Researcher: A methionine on one of the strands is the landmark of the site on our target, a bacterial VOC family protein.

The target sequence is: MTKPIPEGYHTLTTYLAVDDAEGAIDYYTRAFGAKELGRMPAPGGKIGHAELQIGDSHLMLADTFPGQSTRPPKELGGTSASLFLYVEDVDAVVQQAIDAGATVTMEVADQFWGDRFGTVTDPFGHVWSVATHIEDVPEEEMAERAKKAMAGMASS

The starting design, an 87-residue minibinder, is: MTKRELLIALSQALDADAAERVLREAGRPPSDDPEEAERLIEELMEEFAEAVEEADPDEDVGGIARNGYRALFFLRQRQRRRAEEAQ

The two are predicted to dock like this:
């Protein structure tokens, strides 16, 4: 029986354009423990469509074809979005990402909102925010914590 | 159904059932034999690649091909599951 949302997928599924999808599959496997679900080869050593599983989520990716509206970050000179990963151990996952080839753009640290959080940029130019939720901060306390954090930044 | 019409329609398929319906309408139904079913998928991938190579630079054939490869992925995954269930 056909399900409108296939088993294992969520309503929102990310699709990344990269300039080297074969290399990206290898990278995401090493960095984030991605499991390759399948790939469709295309001419010239390109990948026309691939899907990975990271944790409970699917990630779609592909090389691009001329005229395609979704372009890789290297072609655009940046990206307008980032991917957010909640993981059990942000220190370990960020280290794995670095070992696989990512550049740290924000060092892992405890943040006022209750996450231990850092960011990396992968070799394909996509930005990943990685966090472990370590504290449930009450809503009434959050504004005061934000004020203290902003004051500390200004006093550097 | 012309080859161009088939590729456009296939690129619009959002699941394996839709892809199969398009292929049946075009007279190219997927086979119950896994090897023949895979051969059909490989042929269709080549047809998308040819369309990209033949396209004018100002046509959005790249987008059609990208979505077509996605549709073929869904079809292949369903065929794999059916083969596993038959074991």
């Amino acid at each position: 029986m056909t399900k409108p949302i296939p088993e294992g997928y969520h309503t929102l599924t990310t699709y990344l354009a990269v300039d080297d999808a074969e290399g990206a599959i290898d990278y995401y496997t090493r960095a984030f423990g991605a499991k390759e679900l399948g790939r469709m080869p295309a001419p010239g050593g390109k990948i026309g469509h691939a899907e990975l599983q990271i944790g409970d989520s699917h990630l779609m990716l592909a090389d691009t074809f001329p005229g395609q509206s979704t372009r890789p970050p290297k072609e655009l000179g940046g990206t307008s979005a980032s991917l957010f990963l909640y993981v059990e151990d942000v220190d370990a996952v960020v280290q794995q990402a670095i070992d696989a080839g990512a550049t740290v753009t924000m060092e892992v640290a405890d943040q006022f909102w209750g996450d231990r959080f850092g960011t990396v940029t992968d070799p394909f130019g996509h930005v990943w925010s990685v966090a472990t939720h370590i504290e449930d901060v009450p809503e009434e306390e959050m504004a005061e914590r934000a004020k203290k954090a902003m004051a500390g930044m200004a006093s550097s | 159904m012309t080859k161009r019409e088939l590729l456009i329609a296939l690129s619009q398929a959002l699941d394996a059932d839709a892809a199969e319906r398009v292929l049946r309408e075009a007279g190219r139904p997927p086979s119950d034999d896994p090897e023949e079913a895979e051969r059909l998928i490989e042929e269709l991938m080549e047809e998308f690649a040819e369309a990209v190579e033949e396209a004018d630079p100002d046509e959005d054939v790249g987008g059609i091909a990208r979505n077509g490869y996605r549709a073929l992925f869904f079809l292949r995954q369903r065929q794999r599951r059916r083969a596993e269930e038959a074991q």

Modeller: All structures and outcomes here are computational predictions, not experimental measurements. The starting design has no reliable placement on the target. Each step edits the parent sequence, meaning the best design so far, and is compared with it.

Researcher: What do R70N and F73H do, in the binder's fourth helix?

Modeller: They rank worse. A long cation and a hydrophobic ring give way to smaller polar groups, but neither design docks convincingly, so contacts cannot explain the drop.

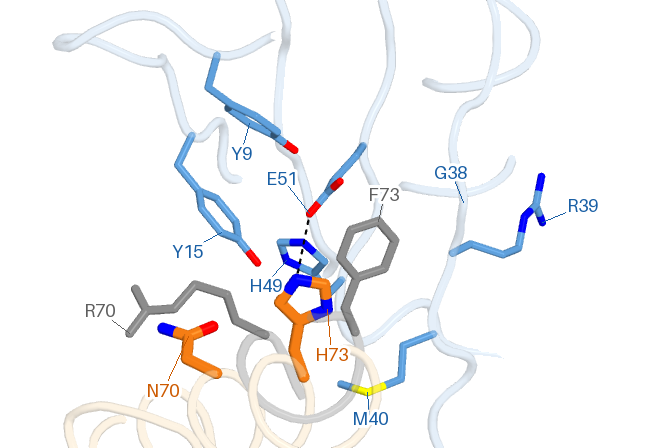
R70N and F73H near target Tyr9, Met40 and Glu51, with old side chains gray, new ones orange and target residues blue. These views use one predicted model apiece and draw its polar contacts as dashes; the description keeps to bonds found in a majority of the models.

Researcher: And R66Q, on the same helix?

Modeller: It ranks about the same, and the parent sequence stays. The neutral Gln66 rests against target Tyr15 and hydrogen-bonds to target Gln68, where the arginine has no dependable contacts, yet this brings no clear gain.

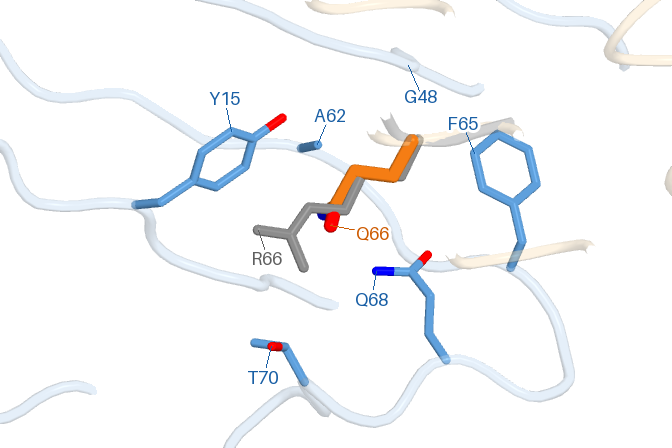
R66Q near target Tyr15 and Gln68.

Researcher: What about R66G with F74Y, also in helix four?

Modeller: Again the ranking is essentially unchanged, and neither edit is kept. Removing one side chain and adding a hydroxyl to another leaves the placement unresolved.

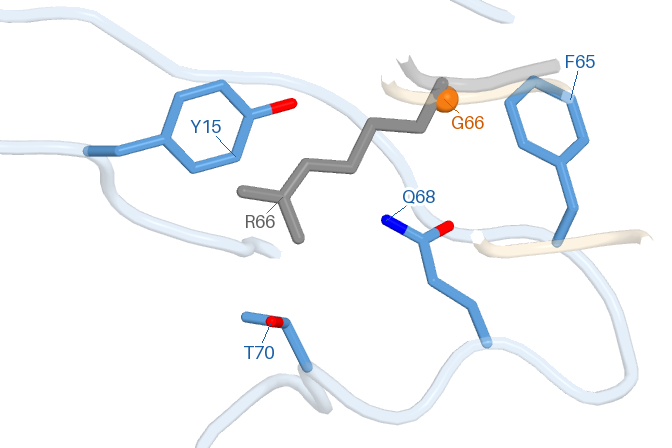
R66G near target Tyr15, Phe65 and Gln68.

Researcher: How does L72D fare?

Modeller: It ranks worse. Aspartate suits a helix less well than leucine and may unsettle helix four, but there is no trustworthy interface to check that against.

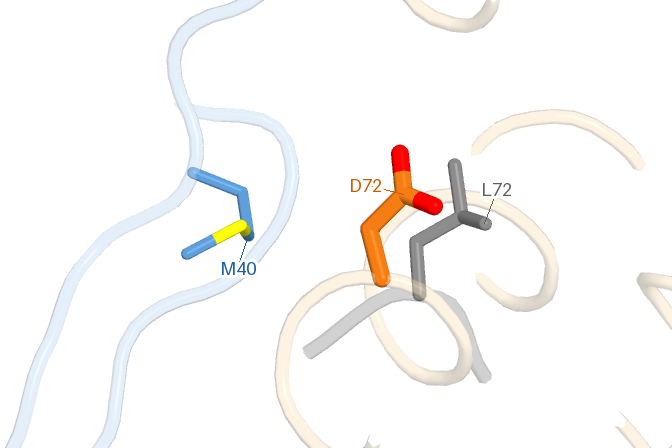
L72D beside target Met40.

Researcher: Suppose we combine D15V, in a loop, with G62I in helix four?

Modeller: That pair ranks worse. Both add branched hydrophobic groups, but the binder remains unplaced and the cause is unclear.

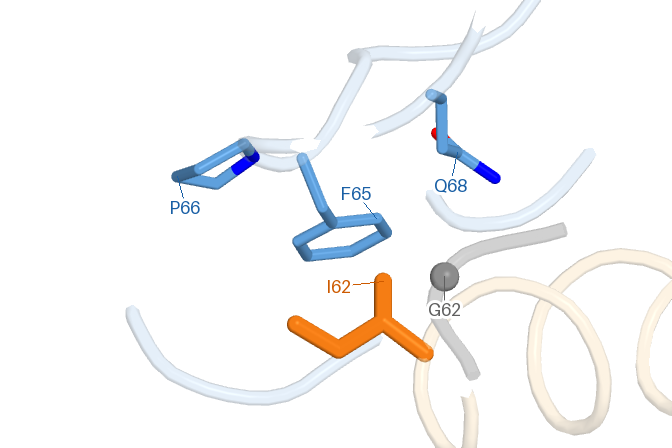
G62I near target Phe65, Pro66 and Gln68.

Researcher: What of the helix-four neighbours Y69L and R70K?

Modeller: The variant ranks worse. It keeps the positive charge and gives up an aromatic ring, with no settled contacts before or after to explain the result.

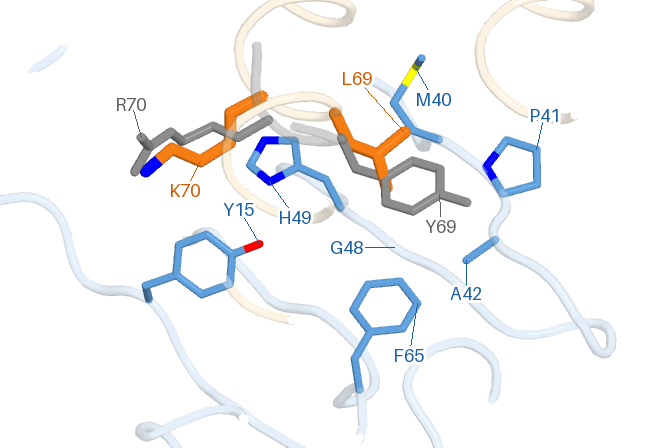
Y69L and R70K near target Gly48, His49 and Phe65.

Researcher: And A65T with R66H, a turn earlier?

Modeller: They rank about level with the parent sequence, which is still the starting design. These polar replacements leave the docking uncertain.

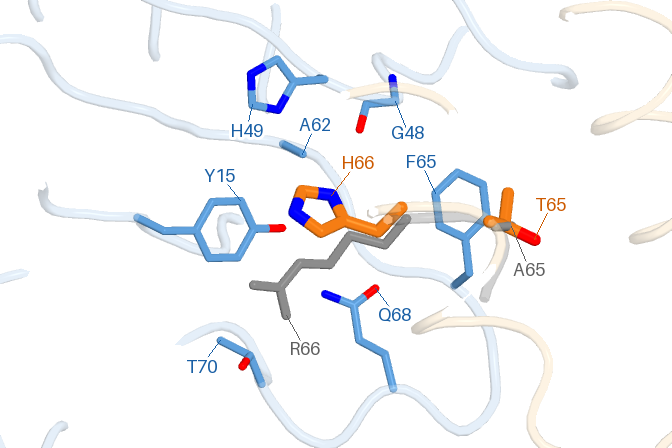
A65T and R66H near target Tyr15, Phe65 and Gln68.

Researcher: What happens with Y69F and F73Y?

Modeller: The design ranks better, and both edits carry forward. In effect a hydroxyl moves one turn along helix four, and the previously unplaced binder gains a defined interface. Its Phe69 meets target Pro41, Ala42, Pro43, Gly48 and Phe65, while its Tyr73 lies across target Gly38, Arg39, Met40, His49 and Glu51. The first patch is nonpolar and the second partly polar, which plausibly suits each ring, though neither edit can be credited alone.

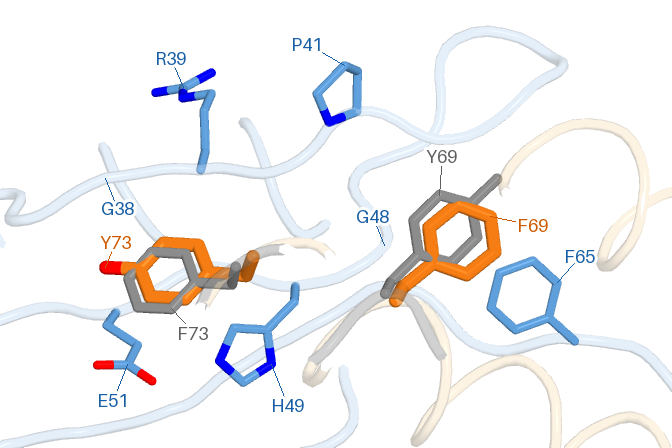
Y69F and F73Y among target Arg39, Pro41, His49, Glu51 and Phe65.

Researcher: What does A49V do, in helix three?

Modeller: It ranks far better and joins the parent sequence. Binder Ala49 touches only target Pro43, whereas valine also reaches target Phe65, probably filling a hydrophobic gap between those rings. The surroundings adjust too: binder Met45, Glu46 and Glu53 gain contact with target Ala42, Pro43 and Pro66 respectively, while binder Val52, Ala65 and Arg66 lose theirs with target Phe65.

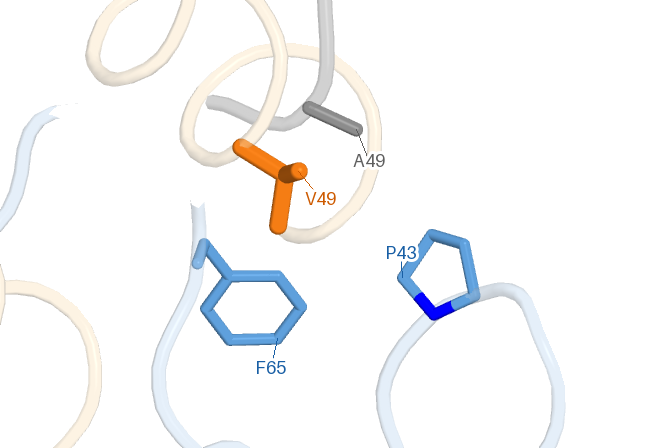
A49V beside target Pro43 and Phe65.

Researcher: How about I41L in helix three with R70F?

Modeller: Together they rank far worse, and the placement becomes unreliable. In the parent sequence, Ile41 touches target Met40. Binder Arg70 forms a salt bridge with target Glu51, hydrogen-bonds to target Tyr9 and leans on target His49 and Met60. Phenylalanine can make neither polar link, a likely cost, although I41L may contribute.

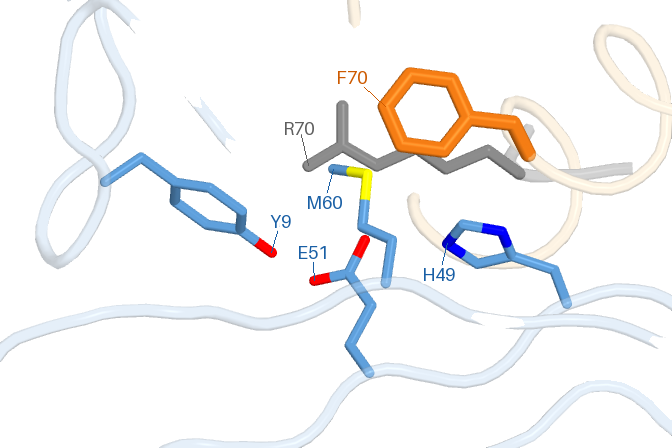
R70F near target Tyr9, His49, Glu51 and Met60.

Researcher: And F69L with Q77G, both in helix four?

Modeller: This ranks far worse, with no convincing docking. The binder loses the Phe69 ring against target Gly48 and Phe65, along with the Gln77 hydrogen bond to the backbone of target Leu37. Either loss could matter, as could glycine's tendency to loosen a helix.

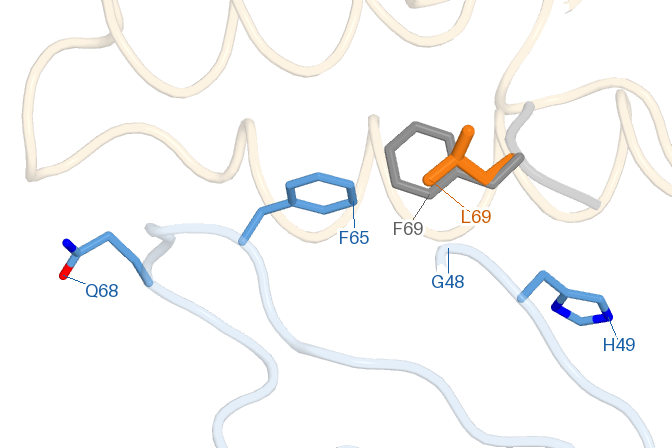
F69L near target Gly48 and Phe65.

Researcher: What comes of E53N in helix three plus Y73E?

Modeller: The result ranks far worse and has no settled position. Binder Glu53 touches target Pro66 in the parent sequence, and binder Tyr73 covers the target strands from Gly38 to Met40, plus His49 and Glu51. Glutamate removes that broad ring and might repel target Glu51, but its effect is not separated from E53N.

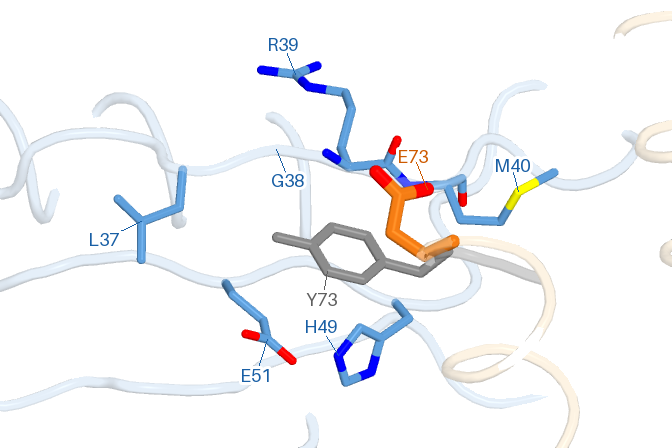
Y73E, with the variant laid onto the earlier design's pose, near target Arg39, Met40, His49 and Glu51.

Researcher: What if E46R, in helix three, accompanies R70L?

Modeller: That ranks far worse, and the interface is no longer dependable. Leucine cannot reproduce the arginine's bonds to target Tyr9 and Glu51, echoing R70F. However, E46R also reverses the charge of a binder residue touching target Pro43, so the blame may be shared.

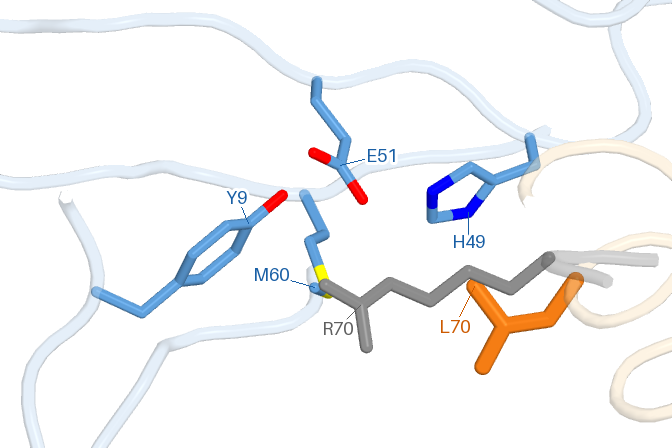
R70L near target Tyr9, His49, Glu51 and Met60.

Researcher: How do L72W and R76K do, in helix four?

Modeller: They rank far worse, leaving the docking in doubt. In the parent sequence, both positions touch target Met40, and binder Arg76 also meets target Pro41 and hydrogen-bonds to the backbone of target Arg39. Tryptophan may be too bulky here, or lysine may lack the reach and bonding geometry of arginine.

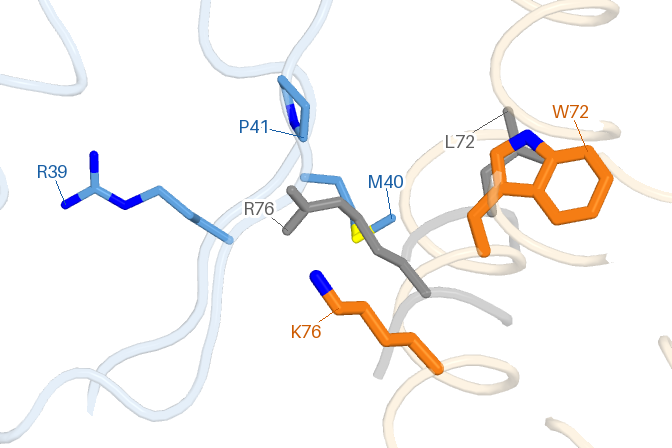
L72W and R76K near target Arg39, Met40 and Pro41.

Researcher: What about G63D with R66Q, early in that helix?

Modeller: This pair ranks better and enters the parent sequence. Binder Gly63 has no steady contact, whereas aspartate sits against target loop residues Gln68 and Ser69, hydrogen-bonding to both the backbone and side chain of that serine. Binder Gln66 keeps the arginine's contact with target Tyr15 and adds a hydrogen bond to it. Binder Val52 also replaces Glu53 against target Pro66. The new bonds plausibly explain the gain. R66Q alone makes little difference in the starting design, but that different background cannot tell us its share here.

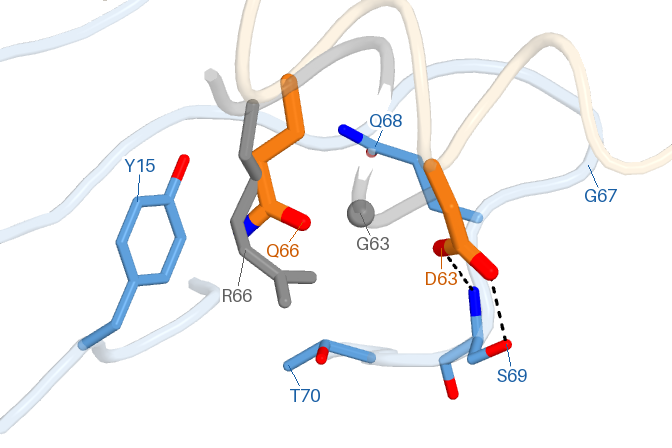
G63D and R66Q near target Tyr15, Gln68 and Ser69.

Researcher: And E47M with V52A, both in helix three?

Modeller: The variant ranks far worse. Position 47 has no steady target contact either way, while the shortened residue 52 trades target Pro66 for Phe65. Binder Met45, Glu46 and Val49 lose target Ala42, Pro43 and Phe65 respectively, as binder Ala65, Gln66 and Phe69 pick up target Phe65, Gln68 and Met40. This suggests an unfavorable shift of contact away from helix three, which either edit could cause.

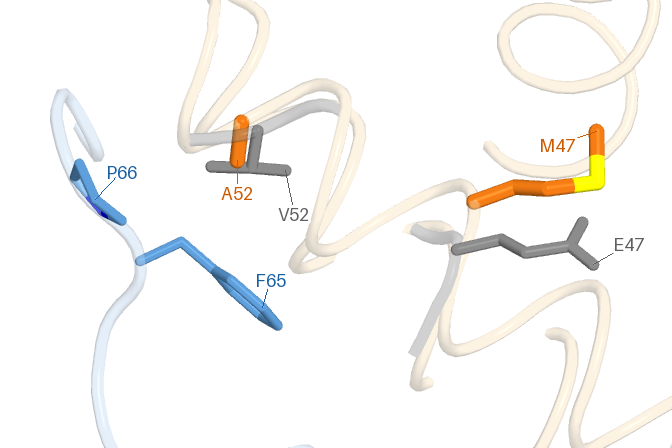
E47M and V52A, with target Phe65 and Pro66.

Researcher: What do P30M, in a loop, and E42R, in helix three, give?

Modeller: A design that ranks worse. Neither position steadily touches the target before or after, though binder Glu46 loses target Pro43. The contacts explain little, and an indirect effect on the binder's shape or charge is possible.

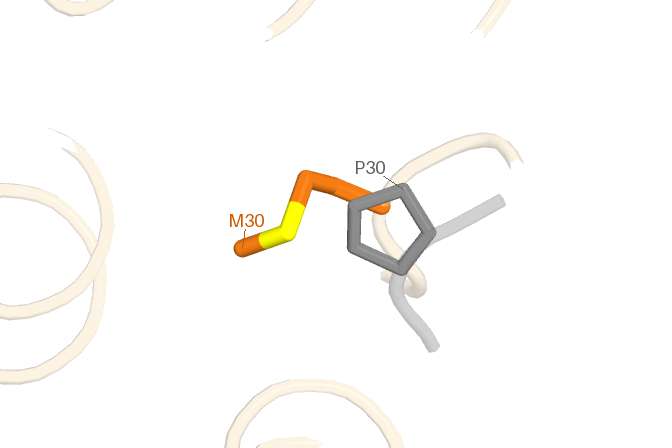
P30M, with no target residue close enough to be drawn.

Researcher: How does the step with Y73Q and R76M turn out?

Modeller: It ranks far worse. Binder Gln73 keeps most of the tyrosine's partners but loses target Glu51. Binder Met76 still touches target Met40, but gives up target Pro41 and the hydrogen bond to the target's Arg39 backbone. A new bond from the backbone of binder Gly62 to target Gln68 apparently fails to compensate, and neither edit is isolated.

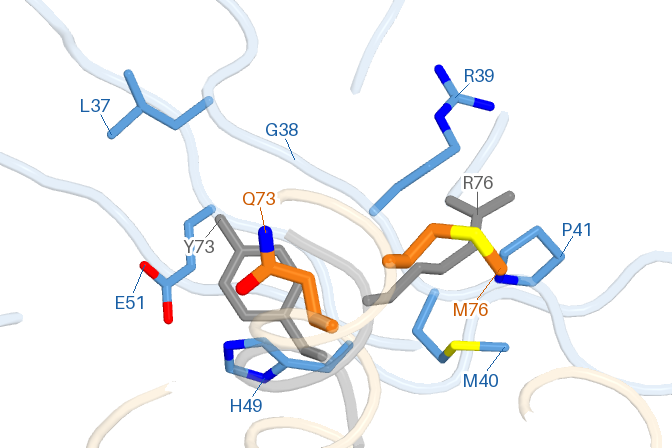
Y73Q and R76M near target Arg39, Met40, Pro41 and Glu51.

Researcher: Which design is best overall?

Modeller: The one carrying A49V, G63D, R66Q, Y69F and F73Y. It ranks far better than the start and has a confidently predicted interface.

Its sequence is: MTKRELLIALSQALDADAAERVLREAGRPPSDDPEEAERLIEELMEEFVEAVEEADPDEDVGDIAQNGFRALYFLRQRQRRRAEEAQ

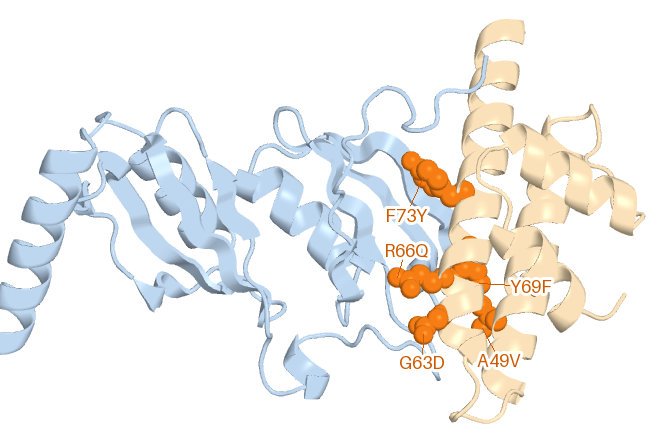
The whole final complex, with the target pale blue, the binder pale orange and side chains that differ from the start as orange spheres.

Researcher: So what does this target want from a binder?

Modeller: The predictions favor two helices combining hydrophobic cover with specific polar links. On binder helix three, the clearest evidence supports a compact branched residue, Val49, against target Pro43 and Phe65. Binder Ile41 and Met45 cover target Met40, and binder Val52 meets target Pro66.

On helix four, they favor a nonpolar ring at 69 beside target Phe65, tyrosine at 73 across the strands and leucine at 72 against target Met40. Arginine suits position 70, facing target Glu51 and Tyr9, and position 76, facing the backbone of target Arg39. Binder Asp63, Gln66 and Gln77 supply hydrogen bonds to target Ser69, Tyr15 and the Leu37 backbone respectively.

The predictions disfavor replacing those rings with nonaromatic groups, exchanging either arginine, enlarging residue 72 or trimming residues 52 and 77. Those warnings come from paired edits, so each is less certain for a single position.